# Side-chain replacements in an antibody Fv against a DUF7739 protein

The target is a DUF7739 domain-containing protein from Streptomyces.

Target sequence: MGWSISHGGTCHGYSYSGVDELVHRCSGILTRRDLDRVKKVMRPGSGDAFKVKPKQAREVGEALVLAAGYLPPEWGDMARQIGQSALRAASANEPWMWS

Starting Fv, with each chain numbered sequentially: VH: QVQLVQSGAEVKKPGASVKVSCKASGYDDDSYAVSWVRQAPGQGLEWMGVILGGGSPQYAQKLQGRVTMTTDTSTSTAYMELRSLRSDDTAVYYCARPASPNNVVWGQGTTVTVSS VL: DIQMTQSPSSLSASVGDRVTITCRASEDVNDSVSWYQQKPGKAPKLLIYAADLSLTGVPSRFSGSGSGTDFTLTISSLQPEDFATYYCQQTRRGATFGQGTKLEIK

Computed backbone of the complex, before any changes:
């Protein structure tokens, strides 16, 4: 079971445990404020689908891309992929989708 | 506002060790990544390694087990120890850390001179 | 080890010029490249990360581009305060700096 993370027609799938592990690895890197922004989206408390507004997507996307540079490639590449998806949604001024 | 303050300049002989400290202030938490970078006189920047919150370090291969990076969360201080010093370890040593929003803060640098 | 080869090693330009500095990675680093500015006697300052993302407060005349192995920092209209040495850095696998580009104002 997992998340489908998308903007427009572009979609990437991740397991729940993979997303949770990525957030855990960000906790050793990001400041408290940036980590809280990431957690608010990436640890939503239920598996229900939700949308993220462009401003929030930009904040999360920038944080994830910054964190990616401190992670080993397998986690850094994941952080960058998720973060770039968020940044694409933000740049398009469109919702960032989690389902 | 966040600041990184490093320990003072050091003069060492070949074969000795040096331990540079990097104290953080203005952060709301104790768990954060610290990178170490050095710069020999007239030379470019050289990445030495990083230690993450929780104490997981990754070192540049060139430093071949001569470096140890640690943190003390109770004092908000990171440490970099370089052992078996050689003259080509003469450099300014910097620490750097993430800061909000999406930025990196650098310490002022610590000059280490290795000479006979 | 990923090597970063920076070009040119030094560059002279006039205020108002467009300046381009390039960096080539020895293997694919995605967009995991940062650009730093360093003035004499100072710590480096991060300008660009993830190839093209500017930090808050960085003048808009600085821009980054590239992915994979070829990366570019562009200063669209050189200002007197841009006299500095510029470094690229890959951060996909450990970290590696380029050797630097010294930018001198004519």
């Amino acid at each position: 079971m997992g998340w489908s993370i998308s903007h427009g027609g572009t979609c990437h799938g991740y397991s729940y445990s993979g997303v949770d592990e990525l957030v855990h690895r960000c906790s050793g890197i990001l400041t408290r404020r940036d980590l809280d922004r990431v957690k608010k989206v990436m640890r939503p408390g239920s598996g229900d689908a939700f949308k993220v507004k462009p401003k929030q997507a930009r904040e999360v996307g920038e944080a994830l891309v910054l964190a990616a540079g401190y992670l080993p490639p397998e986690w850094g590449d994941m952080a960058r992929q998720i973060g770039q998806s968020a940044l694409r949604a933000a740049s398009a001024n469109e919702p960032w989708m989690w389902s | 506002q966040v600041q990184l303050v490093q320990s003072g300049a050091e003069v060492k002989k070949p074969g000795a060790s040096v331990k540079v400290s990097c104290k953080a202030s203005g952060y709301d938490d104790d768990s954060y990544a610290v990178s170490w970078v050095r710069q020999a006189p007239g030379q470019g920047l050289e990445w030495m390694g990083v230690i993450l919150g929780g104490g997981s370090p990754q070192y540049a291969q060139k430093l071949q087990g001569r470096v140890t990076m640690t943190t003390d969360t109770s004092t908000s201080t990171a440490y970099m120890e370089l052992r078996s010093l050689r003259s080509d370890d003469t450099a300014v040593y910097y620490c750097a850390r993430p800061a909000s929003p999406n930025n990196v803060v650098w310490g002022q640098g610590t000059t280490v001179t290795v000479s006979s | 080890d990923i090597q970063m080869t920076q070009s040119p090693s030094s560059l002279s330009a006039s205020v108002g010029d467009r300046v381009t500095i390039t960096c080539r990675a020895s293997e694919d680093v995605n967009d995991s490249v940062s650009w730093y500015q360093q003035k004499p006697g100072k710590a480096p300052k991060l300008l660009i990360y993830a190839a093209d993302l500017s930090l808050t407060g960085v003048p808009s005349r600085f821009s980054g581009s590239g992915s994979g192995t070829d990366f570019t920092l562009t200063i669209s209209s050189l200002q007197p305060e841009d006299f500095a040495t510029y470094y690229c850095q890959q951060t996909r696998r450990g970290a590696t700096f380029g050797q630097g580009t010294k930018l001198e104002i004519k």

All structures and outcomes here are predicted by a model, and none has been checked by experiment.

## Design 1: VL L53I/T91N

The calculation favors VL L53I/T91N over the starting Fv. In CDR-L2, VL L53 lies against target L87, whereas I53 meets another hydrophobic residue, target V65. In CDR-L3, VL N91 rests on target G69 just as threonine does. The design improves even though VL D31 loses its salt bridge to target R80, and the contacts do not show why. It becomes the incumbent.

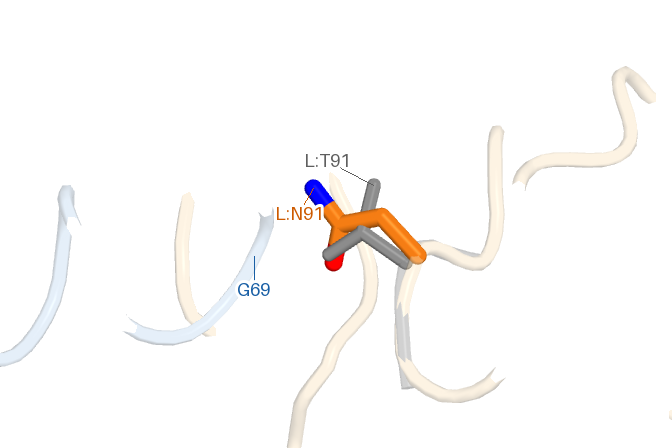
VL T91N beside target G69, with the old side chain gray, the new one orange and target residues blue. Each close-up shows one of several predicted models, with close polar atoms joined by dashes; the text counts only contacts that most of the models share.

## Design 2: VL N91T/R93S

VL N91T/R93S is inferior to the incumbent by the score and is dropped. The restored threonine still touches target G69, but in the same loop the short S93 loses arginine's contact with target P73. Either replacement could be responsible. The salt bridge from VL D31 to target R80 returns without rescuing the design, which suggests that it matters little.

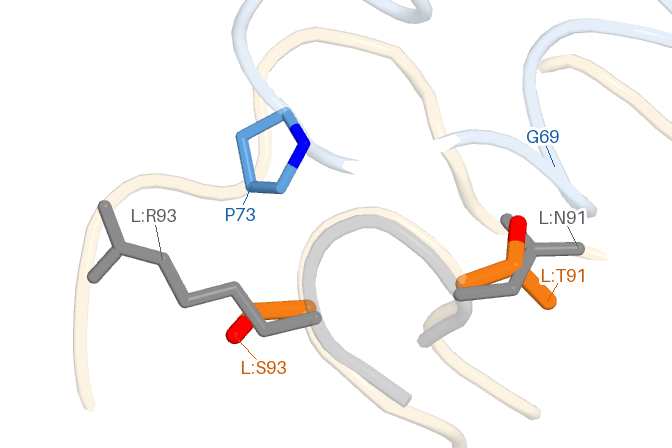
VL N91T/R93S with target G69 and P73.

## Design 3: VH G53Y/VL R92W

Pairing VH G53Y with VL R92W is strongly disfavored, so the incumbent stays. In the incumbent, VH G53 of CDR-H2 makes a backbone-to-backbone hydrogen bond with target G28, and VL R92 of CDR-L3 forms a salt bridge with target D77. The variant cannot be placed reliably, so its contacts are unknown. Tyrosine may not fit where the two backbones approach so closely, though the tryptophan could also be at fault.

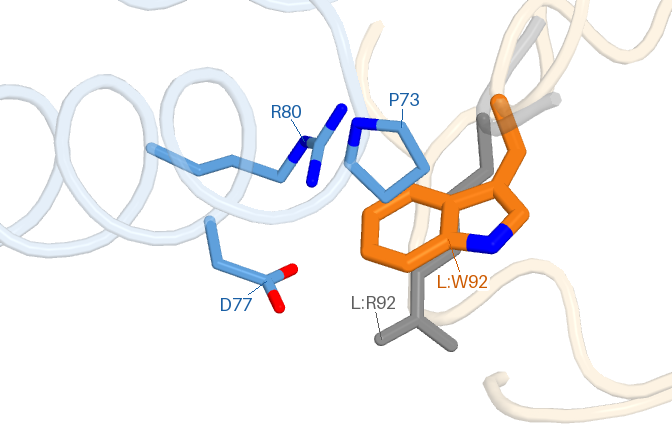
VL R92W with target P73, D77 and R80.

## Design 4: VL D31S/R92Y

By the score, VL D31S/R92Y is superior, and both replacements carry forward. VL Y92 exchanges the salt bridge with target D77 for a hydrogen bond and lies against both P73 and D77, while VL R93 loosens from P73. In CDR-L1, VL S31 gives up aspartate's hydrogen bond to target Q84 and only grazes R80 and Q84. Tyrosine plausibly suits this helical surface by offering a ring to the proline and a donor to the carboxylate, but its effect is not isolated.

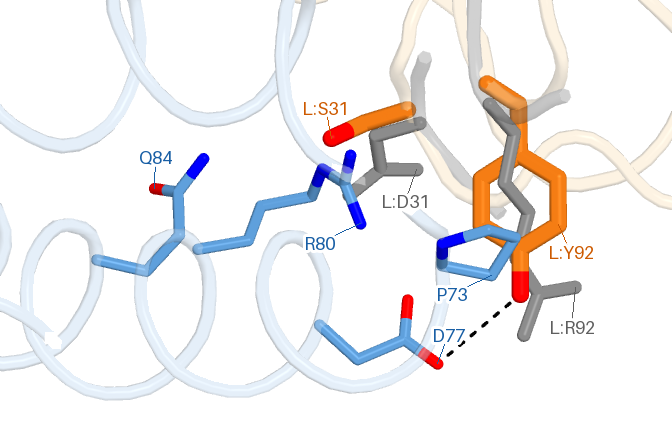
VL D31S/R92Y with target P73, D77, R80 and Q84.

## Design 5: VH N102G/VL R93S

The calculation disfavors VH N102G/VL R93S, and neither is kept. In CDR-H3, VH N102 contacts target E62 and hydrogen-bonds through its backbone to D34, whereas glycine merely brushes D34 and L66. Nearby VH S100 loses its packing against target T31 and its hydrogen bond to R37. VL position 93 hardly reaches target P73 with either residue, so a loosened CDR-H3 is the likelier cause.

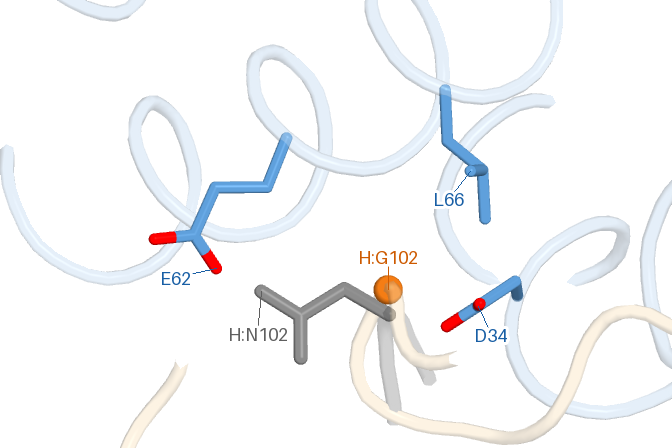
VH N102G with target D34, E62 and L66.

## Design 6: VH D28S/Y32H

VH D28S/Y32H scores about level with the incumbent, which is retained. Both positions lie in CDR-H1, where neither D28 nor S28 makes a lasting target contact. VH H32 settles against target G28, whereas tyrosine only skims G28 and I29, but the closer contact brings no evident gain.

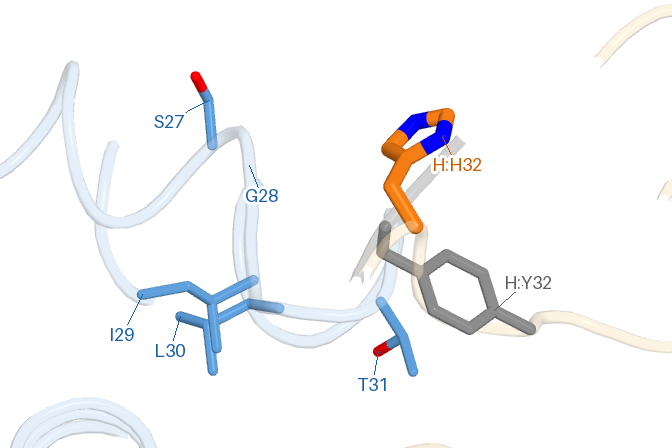
VH Y32H with target S27 through T31.

## Design 7: VH D28W/VL Y92N

VH D28W/VL Y92N is far inferior by the score and is discarded. The model finds no dependable pose for it. Asparagine lacks the ring and reach with which VL Y92 engages target P73 and D77, which may explain the drop. VH D28 has no stable contact to lose, but a bulky tryptophan there could disturb CDR-H1.

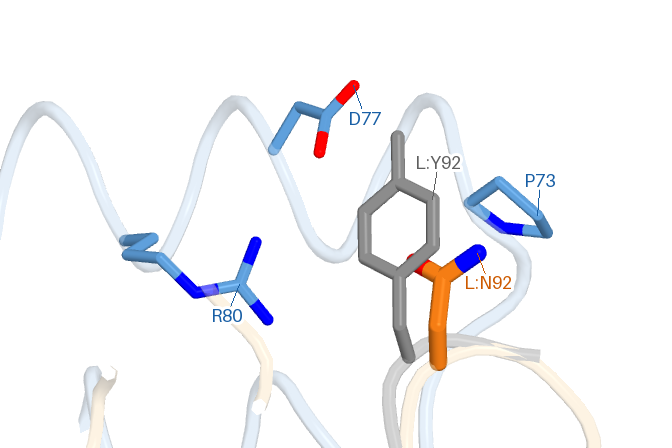
VL Y92N with target P73, D77 and R80.

## Design 8: VH N103A/VL N30D

With VH N103A/VL N30D, the design is disfavored and the incumbent stands. Alanine removes the faint contact between VH N103 of CDR-H3 and target L66. In CDR-L1, VL D30 turns asparagine's packing against target R80 into a salt bridge, but also brings a negative charge near target D77. VL Y92 no longer packs against D77. Repulsion may offset the new salt bridge, though the loss cannot be assigned to either replacement.

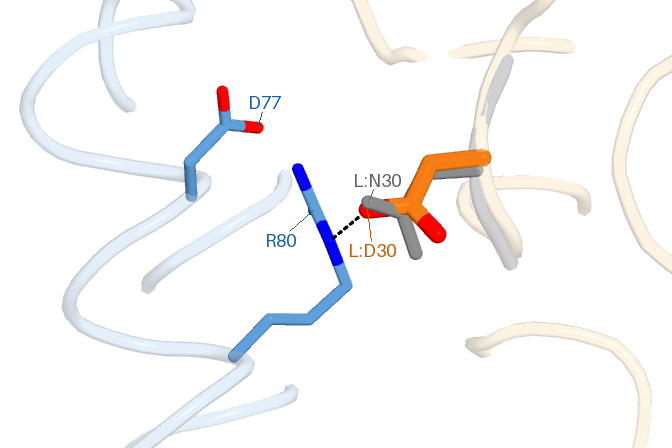
VL N30D with target D77 and R80.

## Design 9: VL S32Y/Y49I

The calculation strongly disfavors VL S32Y/Y49I, and the pair is dropped. VL S32 of CDR-L1 scarcely meets target G69 and R80. Tyrosine there lies on target G76 and hydrogen-bonds to the backbone of P73, G76 and D77, as well as to the D77 side chain. Meanwhile VL Y92 loses its hold on D77. In the framework, VL I49 keeps tyrosine's contacts with target V65 and L66 but loses its hydrogen bond to the E62 backbone. The added bonds apparently fail to repay the loss of established ones.

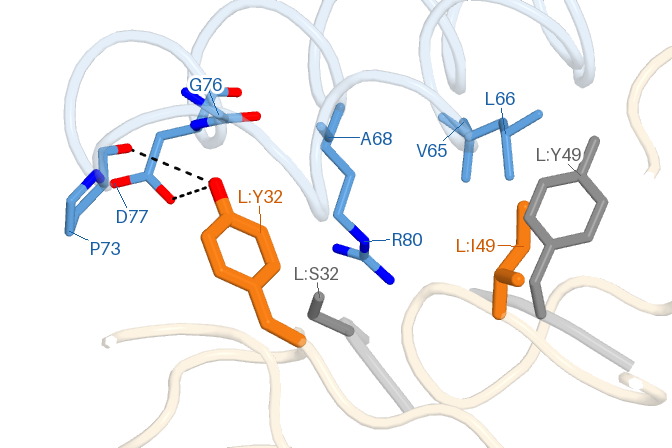
VL S32Y/Y49I with target V65, L66, A68, P73, G76, D77 and R80.

## Design 10: VH Y32N/VL N30D

VH Y32N/VL N30D leaves the score essentially unchanged and is not adopted. VH N32 packs against target I29 and L30, in place of tyrosine's light touch on G28 and I29. VL D30 again pairs with target R80 while sitting near D77. This hints that VH N103A contributed to the loss in design 8, unless VH N32 masks a cost here.

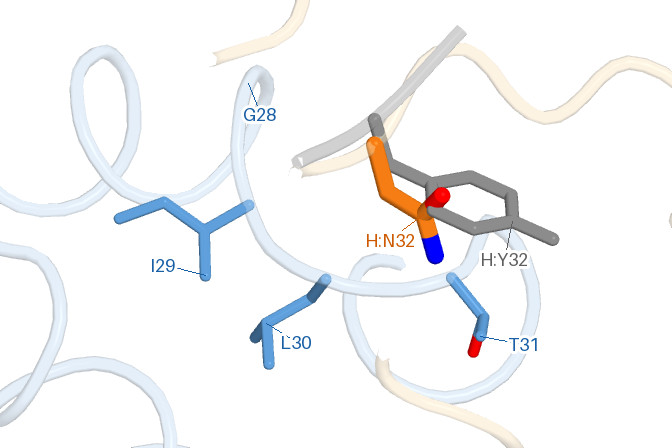
VH Y32N with target G28 through T31.

## Design 11: VL S31H/R93V

The calculation has no clear preference between VL S31H/R93V and the incumbent, which stays. VL H31 makes fuller contact with target R80 than serine does, and VL V93 is as marginal at target P73 as arginine. Both positions seem to tolerate some variation.

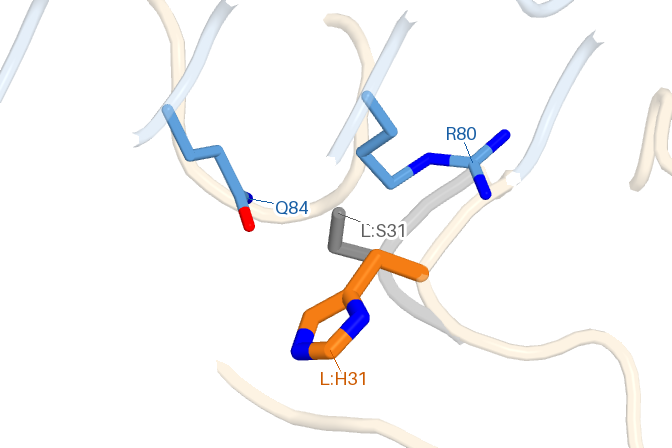
VL S31H with target R80 and Q84.

## Design 12: VH Y32L/VL I53L

VH Y32L/VL I53L is comparable to the incumbent by the score and is set aside. VH L32 trades tyrosine's glancing contacts for packing against target loop residues L30 and T31. At VL position 53, leucine and isoleucine both meet target V65 and L87, suggesting that either aliphatic side chain serves.

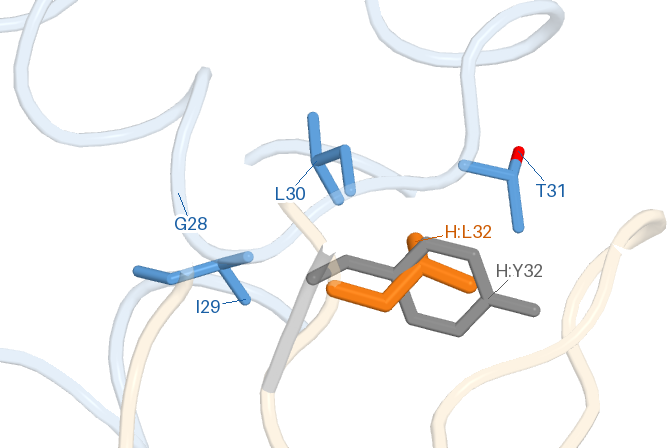
VH Y32L with target G28 through T31.

## Design 13: VH Y32P/N102K

VH Y32P/N102K is favored by the calculation and becomes the incumbent. VH P32 sits against target G28 and I29, which tyrosine only brushes. VH K102 loses the backbone hydrogen bond to target D34 but keeps the E62 contact and adds a salt bridge to it.

The neighbors also adjust. VH S100 hydrogen-bonds to target T31 instead of D34 and R37, VH A33 leaves target I29, and VL S31 gains a hydrogen bond to target Q84. Since closer packing at VH position 32 brought no gain in earlier designs, the new charge pair or a stiffening of CDR-H1 by proline is a more plausible explanation. The two are not separated here.

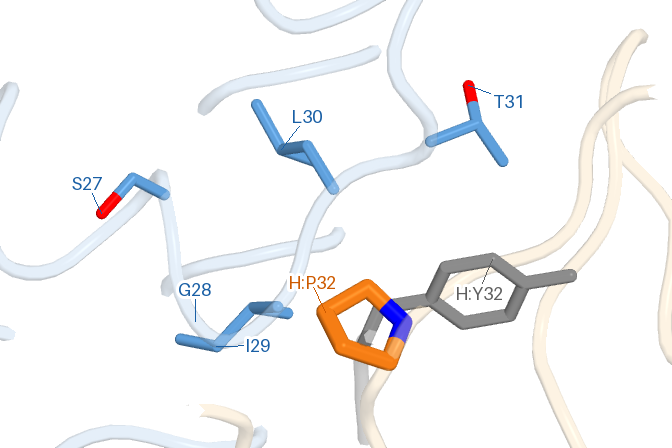
VH Y32P with target S27 through T31.

## Design 14: VH D29F/P32F

By the score, VH D29F/P32F is far inferior, and the incumbent remains. No trustworthy pose emerges. The replacements remove VH D29 of CDR-H1, which hydrogen-bonds to the backbone of target R32 and R33, together with the proline against target G28 and I29. Tyrosine was accommodated at VH position 32 earlier, so ring size alone is an unlikely explanation.

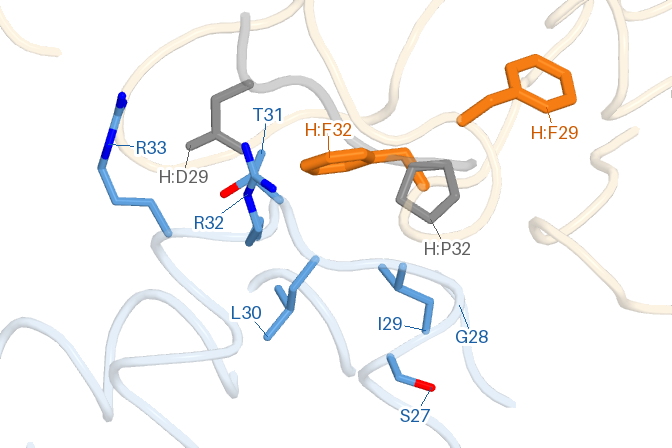
VH D29F/P32F laid onto the earlier design's pose, with target S27 through R33.

## Design 15: VH D29F/L52D

VH D29F/L52D is neither favored nor disfavored and is not carried forward. VH F29 loses aspartate's hydrogen bonds and finds no stable partner. In CDR-H2, VH L52 lies against target I29 and Y70, whereas D52 only grazes G28 and I29. VH P32 also loses its packing, and VL N30 leaves target R80.

New contacts may compensate: VH A33 meets target I29, VH Q58 hydrogen-bonds to the target Y70 backbone, and VL N30 hydrogen-bonds to target Q84. Because D29F is tolerated here, the drop in design 14 probably reflects P32F or the two phenylalanines together.

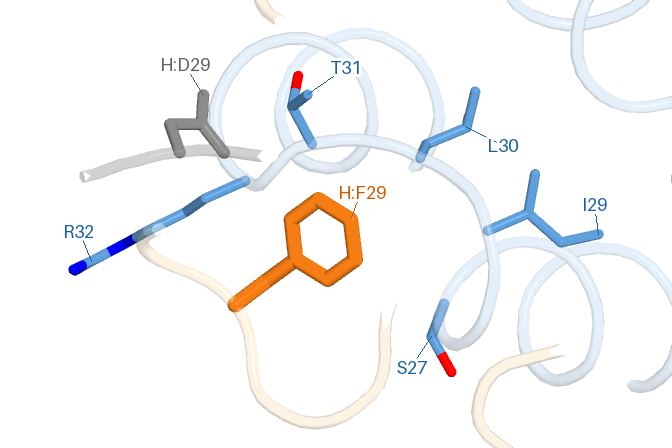
VH D29F with the old binder laid onto the new pose, beside target S27, I29, L30, T31 and R32.

## The resulting Fv

Design 13 is the best overall, carrying VH Y32P/N102K and VL D31S/L53I/T91N/R92Y. It is far superior to the starting Fv by the score, and its interface is predicted with confidence.

Final sequence: VH: QVQLVQSGAEVKKPGASVKVSCKASGYDDDSPAVSWVRQAPGQGLEWMGVILGGGSPQYAQKLQGRVTMTTDTSTSTAYMELRSLRSDDTAVYYCARPASPKNVVWGQGTTVTVSS VL: DIQMTQSPSSLSASVGDRVTITCRASEDVNSSVSWYQQKPGKAPKLLIYAADISLTGVPSRFSGSGSGTDFTLTISSLQPEDFATYYCQQNYRGATFGQGTKLEIK

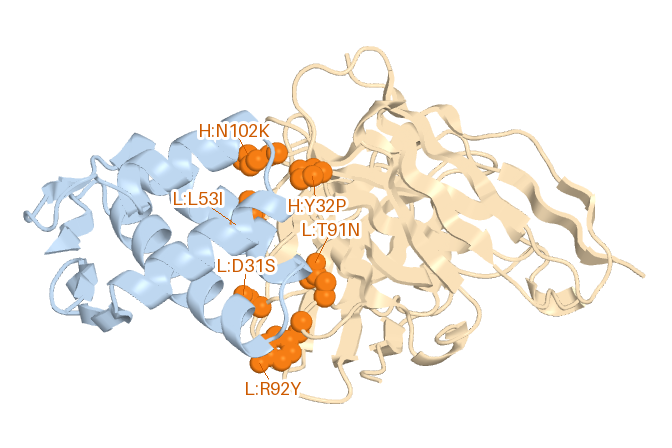
The whole final complex, with the target pale blue, the binder pale orange and side chains that differ from the start as orange spheres.

## What this target wants from a binder

The predictions favor a tyrosine at VL 92 that covers target P73 and hydrogen-bonds to D77, a positive lysine at VH 102 opposite target E62, and a compact proline at VH 32 against target G28 and I29. They also favor designs with asparagine at VL 91, beside target G69. Each preference is inferred from paired replacements.

Around these, VH A33, V50, L52 and P98 provide a nonpolar surface for target Y70, VH G53 bonds to the target G28 backbone, and VL Y49 combines packing on target V65 and L66 with a bond to the E62 backbone. VL 53 accepts leucine or isoleucine, and VL 31 accepts serine or histidine.

The predictions argue against the bulky pairs tried at VH 53/VL 92 and VH 29/32, and against designs with glycine at VH 102, asparagine at VL 92 or serine at VL 93. Extra hydrogen bonds or salt bridges are not favored in themselves, especially in designs that loosen VL Y92 from target D77.